Reshaping an antibody interface against HypC

A phenylalanine on one strand of HypC, a bacterial hydrogenase assembly protein, lay where the two chains of an antibody Fv met the target, with side chains from both VH and VL gathered around its ring.

Target: MCLGIPGKVIEIWEEAGTRMSTVEFGGTTKTVCLAYLPDMQVGEYTIVHAGFAITRLDEASANETLQMFADLGVLDDELAGEQPDRHETPGDMKRNSA

Starting Fv: VH: QVQLVQSGAEVKKPGSSVKVSCKASGGSVSSEIISWVRQAPGQGLEWMGWILSIYGLINYAQKFQGRVIITADESSNTAYMELNSLKSEDTAVYYCAKHKIEEESDTGYSEPVGLDIWGQGTMVTVSS VL: DIVLTQTPLSLPVSLGDQASISCRSSQSLVDGDGNTMLHWYLQKPGQSPKLLIYKVSNRFSGVPDRFSGSGSGTDFTLKISRVEAEDLGVYFCSQSSLVYPTTFGAGTKLELK

Modelled complex:
Amino acid sequence: MCLGIPGKVIEIWEEAGTRMSTVEFGGTTKTVCLAYLPDMQVGEYTIVHAGFAITRLDEASANETLQMFADLGVLDDELAGEQPDRHETPGDMKRNSA
Amino acid sequence: QVQLVQSGAEVKKPGSSVKVSCKASGGSVSSEIISWVRQAPGQGLEWMGWILSIYGLINYAQKFQGRVIITADESSNTAYMELNSLKSEDTAVYYCAKHKIEEESDTGYSEPVGLDIWGQGTMVTVSS
Amino acid sequence: DIVLTQTPLSLPVSLGDQASISCRSSQSLVDGDGNTMLHWYLQKPGQSPKLLIYKVSNRFSGVPDRFSGSGSGTDFTLKISRVEAEDLGVYFCSQSSLVYPTTFGAGTKLELK
């Protein structure tokens, strides 16, 4: 992955003088620091690197980016299928790609 | 494999400045989080700040704010730490170190954890 | 700033002993994702520090399994099951955060009796 999949900001707060957020990536949430994008708002999308929000995207731009990942086949099962992968195995053969 | 090689030892007078270099090989300095950490003789470790230059992100420890300047030069693949207005208590070994970055392949989310690669250190002696 | 208090500051051992080093934080190190960003480093004489353990209990690449980390919240322990000569040096705990500046404990010197 180069920059990662856009995530949606769903909560913002301050902690010790630093703007912090919860960002949702397809059902998984992560704590993300907004120190370098001080005008981020809940509902906007961002790309995260090293725990920091680095790029602000509106919803239309974020959806276009997500569609690009889907078209290239780089979206993982969490975004495409909402189910955990059970295992791997070439030996057990119940492997799956979905 | 990333390696970090620092510039040589320096002897400085009080009130002067020092600029220590940290050259990366086996990876790009601009895409790493590079921290600077110092260690006075016989003492512990003290974090000074970090840089992630590809996105222009810099963070300084409050103690050094206004005296330290951390930069990176992509063309030479080198990070720098400059400490101004030197005092005798600034006598220390100065290290650069990169952060280990954990990535989630599913989302591309990443976060820094510990400092996995360290330079060899640069002794800076401040004496009259 | 988050203060890390290491005990003991000096730990004399014989080779083959078990060793245990404590690190206590002035506040919880659990972040909003449930991760605990507490790390351990070894600095051998004349060398740079080297990462041993990250996120409480994860051994860094190449670190022998005689090293183990444990703890939660504010209290953390590094254990060495059988001390070898190459393990001698100063051990530092450290915390990292997106919010708080990185800090280190004062160090514990593991040395021969």

All structures and binding outcomes here were predicted from modeled complexes, and none was measured. Numbering is sequential along each chain, and residues without a VH or VL label belong to the target.

That phenylalanine, Phe52, contacted VL Leu98 and, together with Tyr36, VH Trp50 and VH Leu57. CDR-H3 made backbone hydrogen bonds to Ile5, Ala50 and Gly51, and VH Glu104 formed a salt bridge with Lys30. Each round edited the parent sequence, meaning the best design so far, and was compared with it.

In round 1, binding with VH L52T/E111Y and VL G32T/L98G was predicted to worsen sharply. No reliable pose emerged. Three of the original residues had only grazed the target, but VL Leu98 in CDR-L3 had rested against Cys33, Gly51 and Phe52, making the loss of its side chain the likeliest cause.

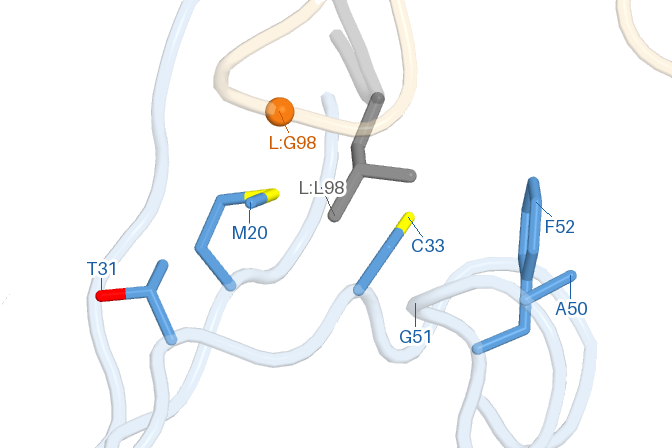
VL L98G is shown near Cys33, Gly51 and Phe52, with the old side chain gray, the new one orange and target residues blue. Only one of the repeated predictions is pictured each time, with dashes for its possible hydrogen bonds; the description keeps to bonds found in a majority of the models.

Round 2 predicted that if VH Y55W/I58V/D106S/T107D were introduced, binding would weaken. The two CDR-H2 replacements kept their contacts, and VH Ser106 made no lasting one. VH Asp107 stayed on Phe25 but exchanged the backbone hydrogen bond with Ile5 for a bond to Thr28, which may have loosened CDR-H3 from the target's N-terminal segment.

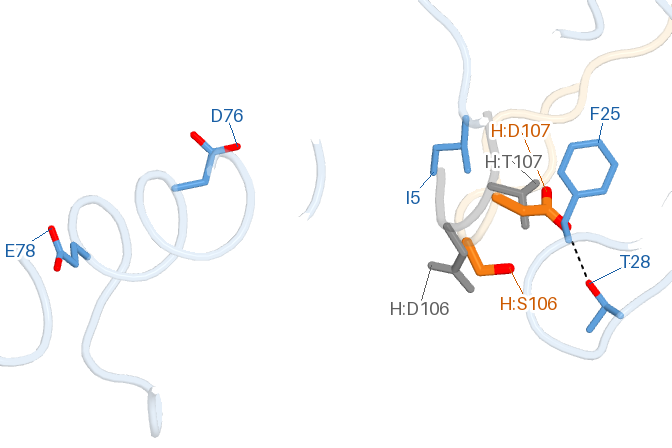
VH T107D/D106S is shown with Ile5, Phe25 and Thr28.

Round 3 put VH Y109N and VL Y100W on the binder: predicted binding went down against the parent sequence. VH Tyr109 had lain against Phe25, Lys30 and Val48 while bonding to the Thr31 backbone. Asparagine lost Lys30 and Thr31 and bonded to the Val48 backbone, while VL Trp100 engaged Glu15 in place of Ala16. The pose moved and VH Trp50 left Tyr36, so the new polar contacts apparently did not repay the lost packing.

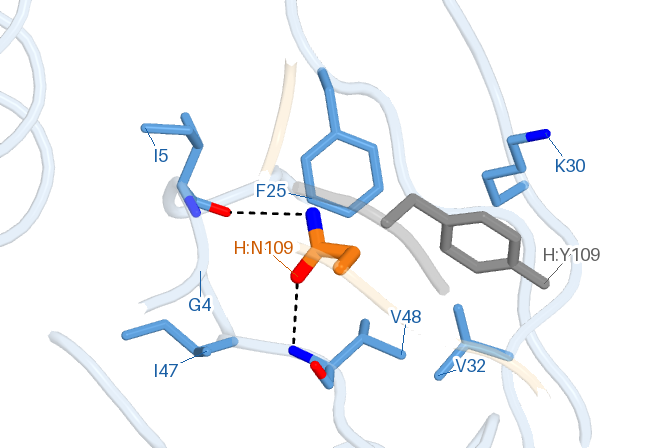
VH Y109N is shown with Phe25, Lys30 and Val48.

When VH S31E/E111Y was introduced in round 4, predicted binding improved. The contacts did not explain why. VH Glu31 in CDR-H1 gave up a faint contact with His49, and VH Tyr111 skimmed Ala50 and Gly51 as the glutamate had. Both edits entered the parent sequence.

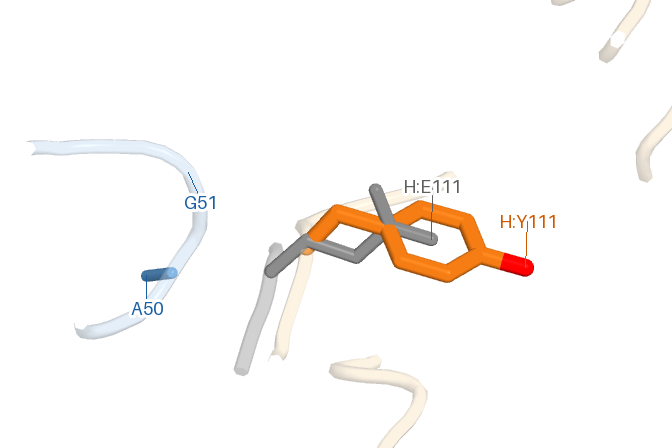
VH E111Y is shown beside Ala50 and Gly51.

In round 5, modeled binding with VH Y55L/Y111F and VL G32Y/D33S worsened greatly. The VH replacements kept the same neighbors, and VL Tyr32 added packing against Trp13 and Thr31. However, VL Asp33 in CDR-L1 had pressed against Lys30 and hydrogen-bonded to both the backbone and side chain of Thr31, and serine scarcely reached either residue. Removing that carboxylate beside a lysine was plausibly costly.

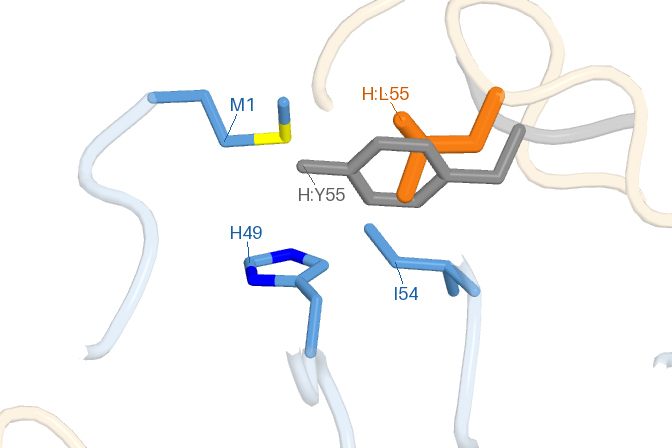
VH Y55L is shown with Met1, His49 and Ile54.

The prediction for round 6 was that if VH D106E and VL L98K went in, binding would weaken severely. The complex could not be placed with confidence. VH Asp106 had held no steady contact, whereas VL Leu98 had sat among Met20, Cys33, Gly51 and Phe52, a nonpolar patch that probably could not accommodate a charge.

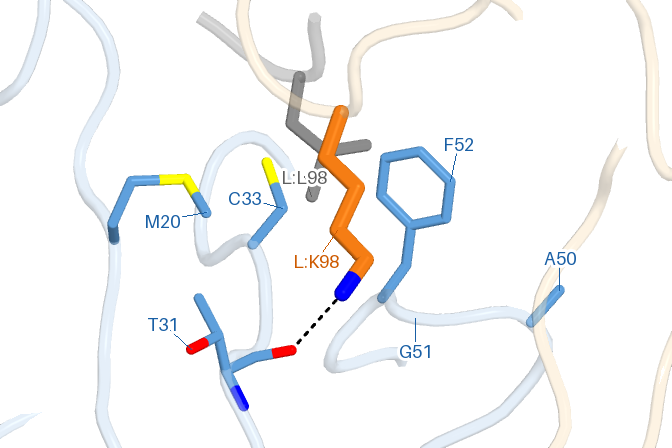
VL L98K is shown with Met20, Cys33, Gly51 and Phe52.

Round 7 brought VH K100F/S110D/P112L and VL G32S: predicted binding was about flat, and the parent sequence stayed. VH Asp110 lost the serine's hydrogen bonds to Ala50 and Gly51, and VH Leu57 came off Phe52. In possible compensation, VL Ser32 bonded to Thr31, VH Tyr111 bonded to Lys30, and VH Tyr109 reached Val32. VH Leu112 covered Ala50 as proline had, while VH position 100 remained unengaged.

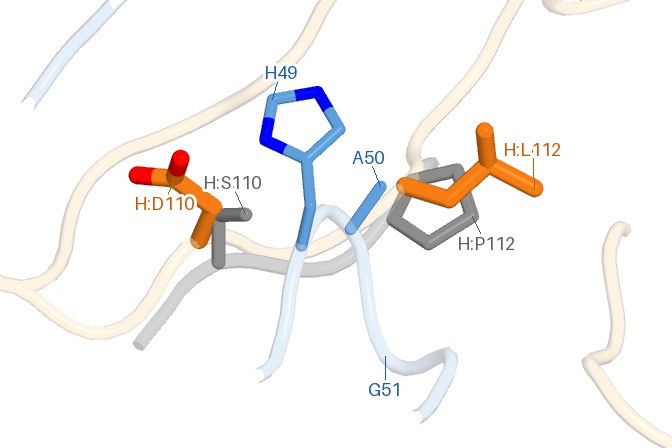
VH S110D/P112L is shown with His49, Ala50 and Gly51.

When VH N59S/Y111F was introduced in round 8, computed binding was essentially unchanged, and neither edit was kept. Before and after, VH position 59 only brushed Tyr36, and VH position 111 only brushed Ala50 and Gly51. The amide and hydroxyl removed seemed to contribute little.

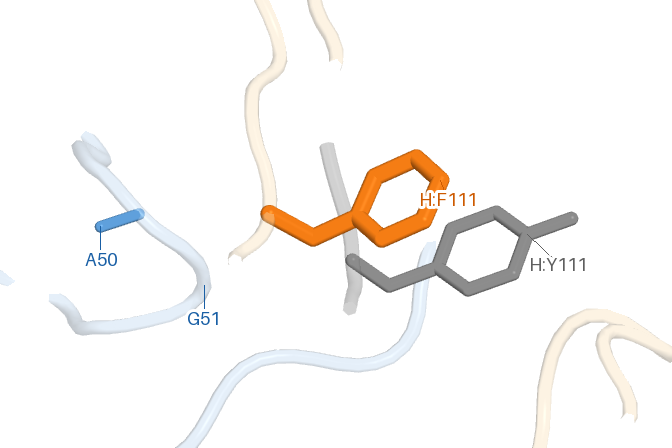
VH Y111F is shown beside Ala50 and Gly51.

In round 9, binding with VH Y55L/I101V/Y109R and VL V99Y was predicted to be much worse, with no dependable pose. Arginine replaced the ring that had lain against Phe25 and Val48, and a bulky tyrosine replaced the valine against Glu15 and Met20. Either could have disrupted packing, as could the leucine facing His49 and Ile54.

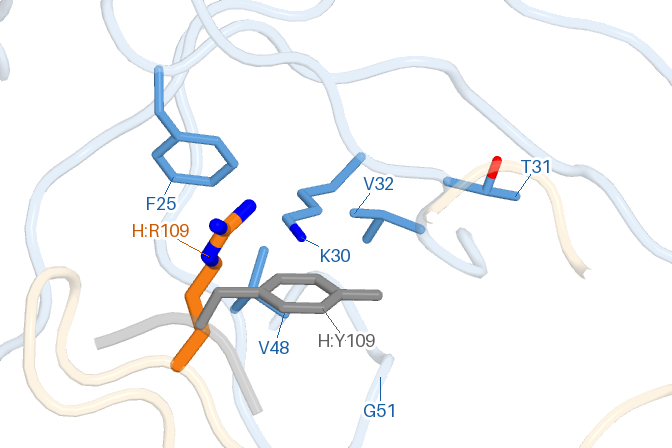
VH Y109R is shown with Phe25, Lys30, Thr31 and Val48.

Round 10 predicted that if VH S30I/Y55F/L57M/D106E were introduced, binding would improve, and all four edits were carried forward. VH positions 30 and 106 had no stable contacts before or after. In CDR-H2, VH Phe55 retained Met1, His49 and Ile54, and VH Met57 retained Tyr36 and Phe52. A ring without a hydroxyl and a flexible thioether may simply have fitted these largely nonpolar surfaces better. The tolerance of VH D106E here also pointed to VL L98K as the trouble in round 6.

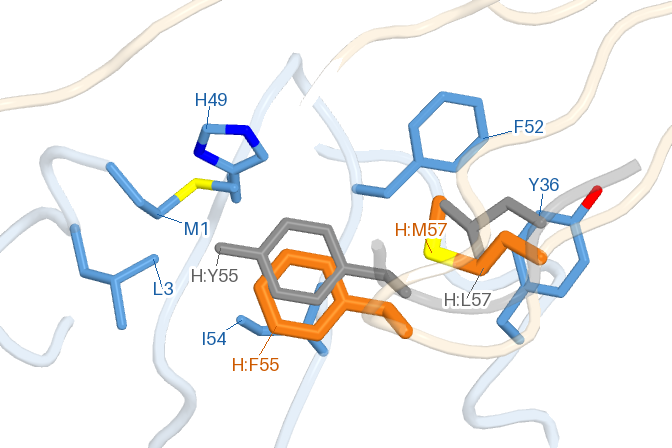
VH Y55F/L57M is shown with Met1, Tyr36, His49, Phe52 and Ile54.

Round 11 put VH F55Y/M57L on the binder: predicted binding fell against the parent sequence. VH Leu57 kept both aromatic partners, but Met1 lost contact with VH Tyr55, VH Glu31 and VH Ile54. This reversion showed that the pair mattered, without separating its members, and suggested that the hydroxyl disturbed packing around the target's N-terminus.

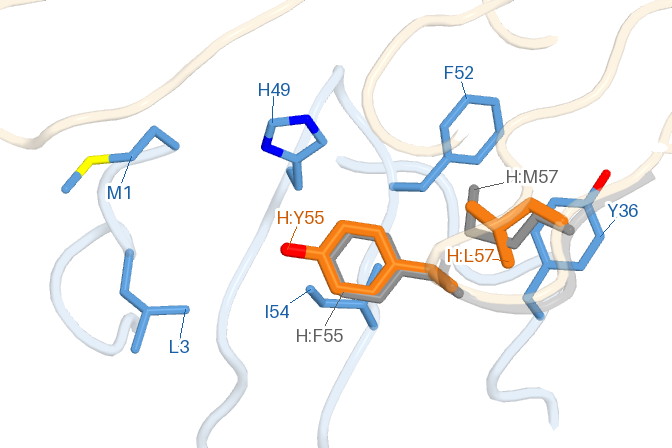
VH F55Y/M57L is shown with Met1, Tyr36, His49, Phe52 and Ile54.

When VH W50M/E103D/Y111F and VL V99K were introduced in round 12, predicted binding was greatly weakened and the pose became uncertain. VH Trp50 had covered Tyr36 and Phe52, VH Glu103 had touched Cys2, and VL Val99 had lain against Glu15 and Met20. Losing the indole or placing a charge beside Met20 could each have been responsible, while VH Y111F had seemed harmless in round 8.

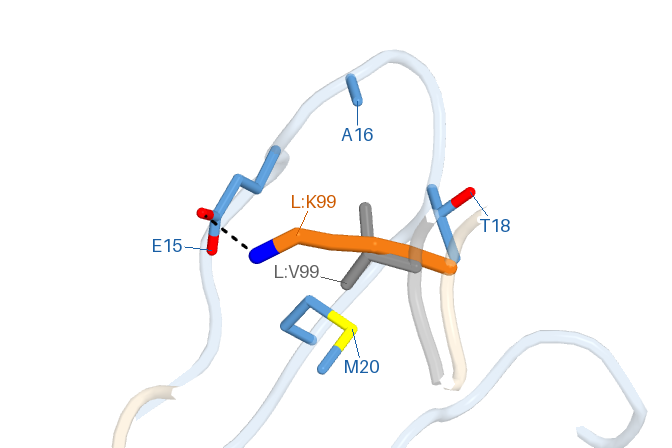
VL V99K is shown with Glu15, Ala16, Thr18 and Met20.

In round 13, modeled binding with VH I101L/G108L/Y111L and VL G32A improved, and the set joined the parent sequence. Glancing contacts became firm packing for VH Leu101 on Ala50, VH Leu108 on Gly4 and VL Ala32 on Thr31. VH Phe55 also reached Leu3, while VH Leu111 stayed peripheral. Aliphatic side chains appeared to fill gaps around the existing hydrogen bonds, though no single edit could be credited.

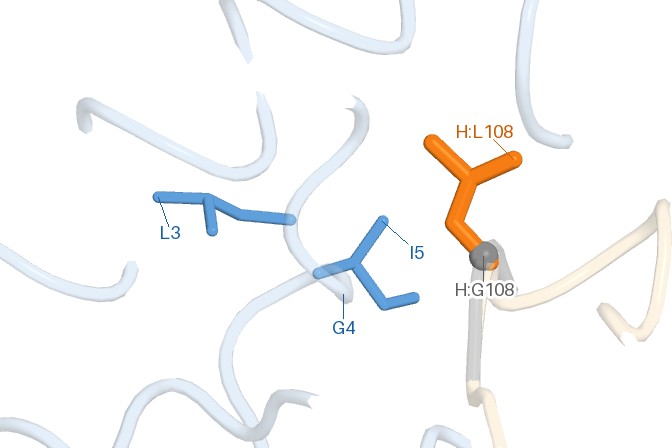
VH G108L is shown with Leu3, Gly4 and Ile5.

The prediction for round 14 was that if VH F55Y and VL D33N went in, binding would weaken. VL Asn33 preserved the aspartate's contacts with Lys30 and Thr31, but not its charge. VH Tyr55 lost Leu3, and in the altered pose VH Glu31 left Met1 and VH Thr107 lost its backbone bond and packing with Ile5. As in round 11, restoring the hydroxyl coincided with a looser hold on the N-terminal segment.

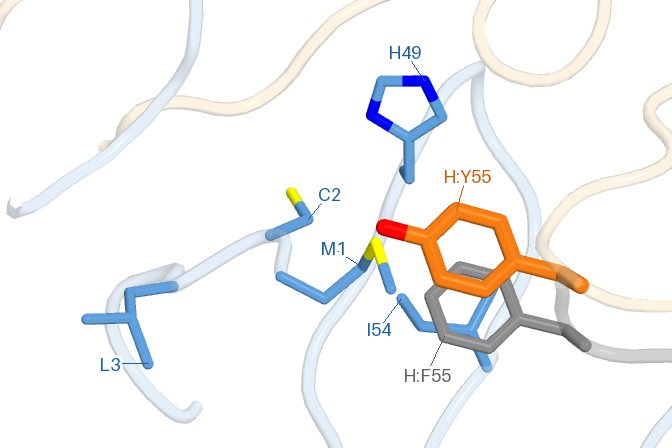
VH F55Y is shown with Met1, Leu3, His49 and Ile54.

Round 15 brought VH I58M/P112F and VL D33T/V99L: predicted binding dropped steeply, leaving no trustworthy pose. VH Ile58 had bonded to Tyr36 through its backbone, which methionine could in principle also do. More likely causes were the loss of the aspartate at Thr31, or crowding by larger side chains at Ala50 and at Glu15 and Met20.

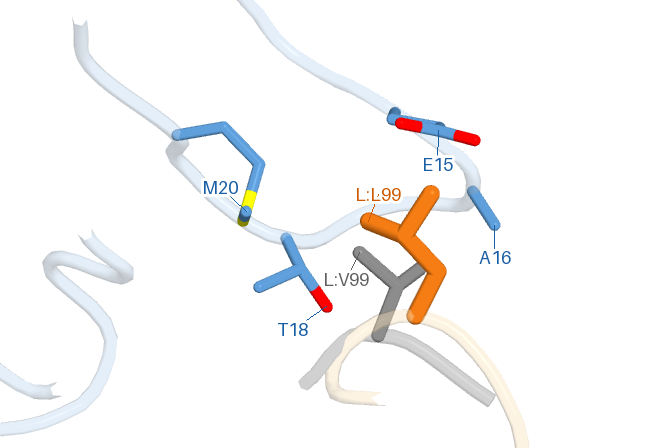
VL V99L is shown near Glu15 and Met20, with the variant laid onto the earlier design's pose.

When VH I33Y/I54P/I58R/L101F was introduced in round 16, computed binding was much weakened. VH Pro54 nearly lost Met1, while VH Arg58 kept the backbone bond to Tyr36. VH Tyr33 now pressed on Ala50 alongside VH Phe101, and the pose shifted, bringing VH Leu52 against His49. Two new rings at one small alanine may have pushed the binder out of position.

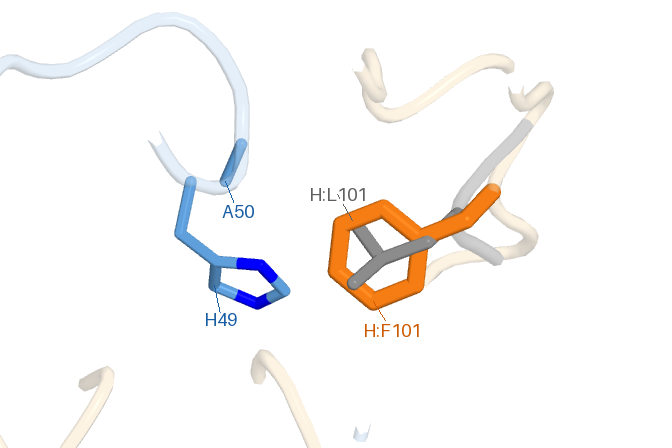
VH L101F is shown with His49 and Ala50.

In round 17, binding with VH L101R/L108I was predicted to worsen greatly. VH Arg101 traded packing on Ala50 for a hydrogen bond to His49, and VH Ile108 lay against Phe25 instead of Gly4. As the binder moved, VL Ala32 gained Trp13, but VH Glu31 lost Met1, VH Phe55 lost Leu3 and VH Thr107 lost its backbone bond to Ile5. The charge, the beta branching or both may have displaced CDR-H3.

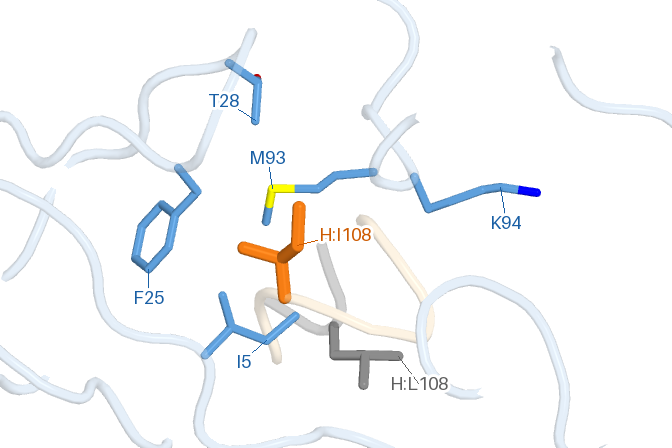
VH L108I is shown near Ile5, Phe25 and Thr28, with the old binder laid onto the new pose.

The best design overall was the one from round 13, carrying VH S30I/S31E/Y55F/L57M/I101L/D106E/G108L/E111L and VL G32A. It was predicted to bind far better than the starting Fv, and its interface was modeled with confidence.

Final Fv: VH: QVQLVQSGAEVKKPGSSVKVSCKASGGSVIEEIISWVRQAPGQGLEWMGWILSIFGMINYAQKFQGRVIITADESSNTAYMELNSLKSEDTAVYYCAKHKLEEESETLYSLPVGLDIWGQGTMVTVSS VL: DIVLTQTPLSLPVSLGDQASISCRSSQSLVDADGNTMLHWYLQKPGQSPKLLIYKVSNRFSGVPDRFSGSGSGTDFTLKISRVEAEDLGVYFCSQSSLVYPTTFGAGTKLELK

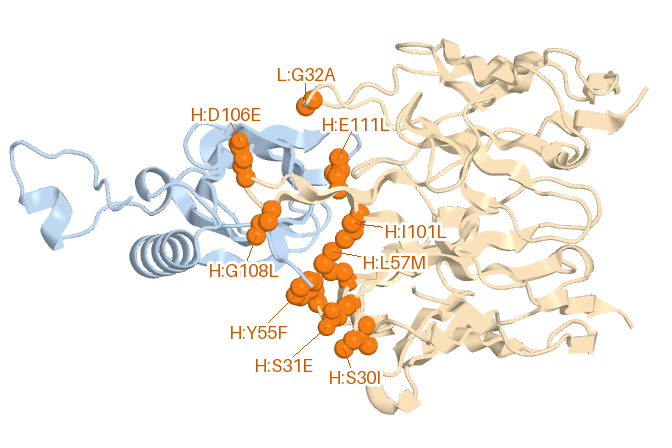
The whole final complex is shown with the target pale blue, the binder pale orange and side chains that differ from the start as orange spheres.

The predictions favored a nonpolar collar around Phe52, made of VH Trp50, VH Met57 and VL Leu98, with a compact VL Val99 beside Met20. They favored an aromatic VH Tyr109 against Phe25 and Val48, and the acidic VH Glu104 and VL Asp33 at Lys30 and Thr31. VH Thr107 supplied the backbone bond to Ile5, and every modeled pose that lost it fared worse, whereas the bonds from VH Ser110 appeared replaceable. The better designs also drew the N-terminal segment against VH Phe55 and VH Leu108 and added modest aliphatic packing through VH Leu101 and VL Ala32.

The predictions disfavored sets that put glycine or lysine at VL 98, enlarged VL 99, replaced VL Asp33, removed the ring at VH 50, 55 or 109, restored the hydroxyl at VH 55, or placed a ring or a charge at VH 101. Because the edits came in groups, each of these preferences remained an inference. Taken together, they favored close nonpolar packing that left the hold on the target's N-terminal segment intact.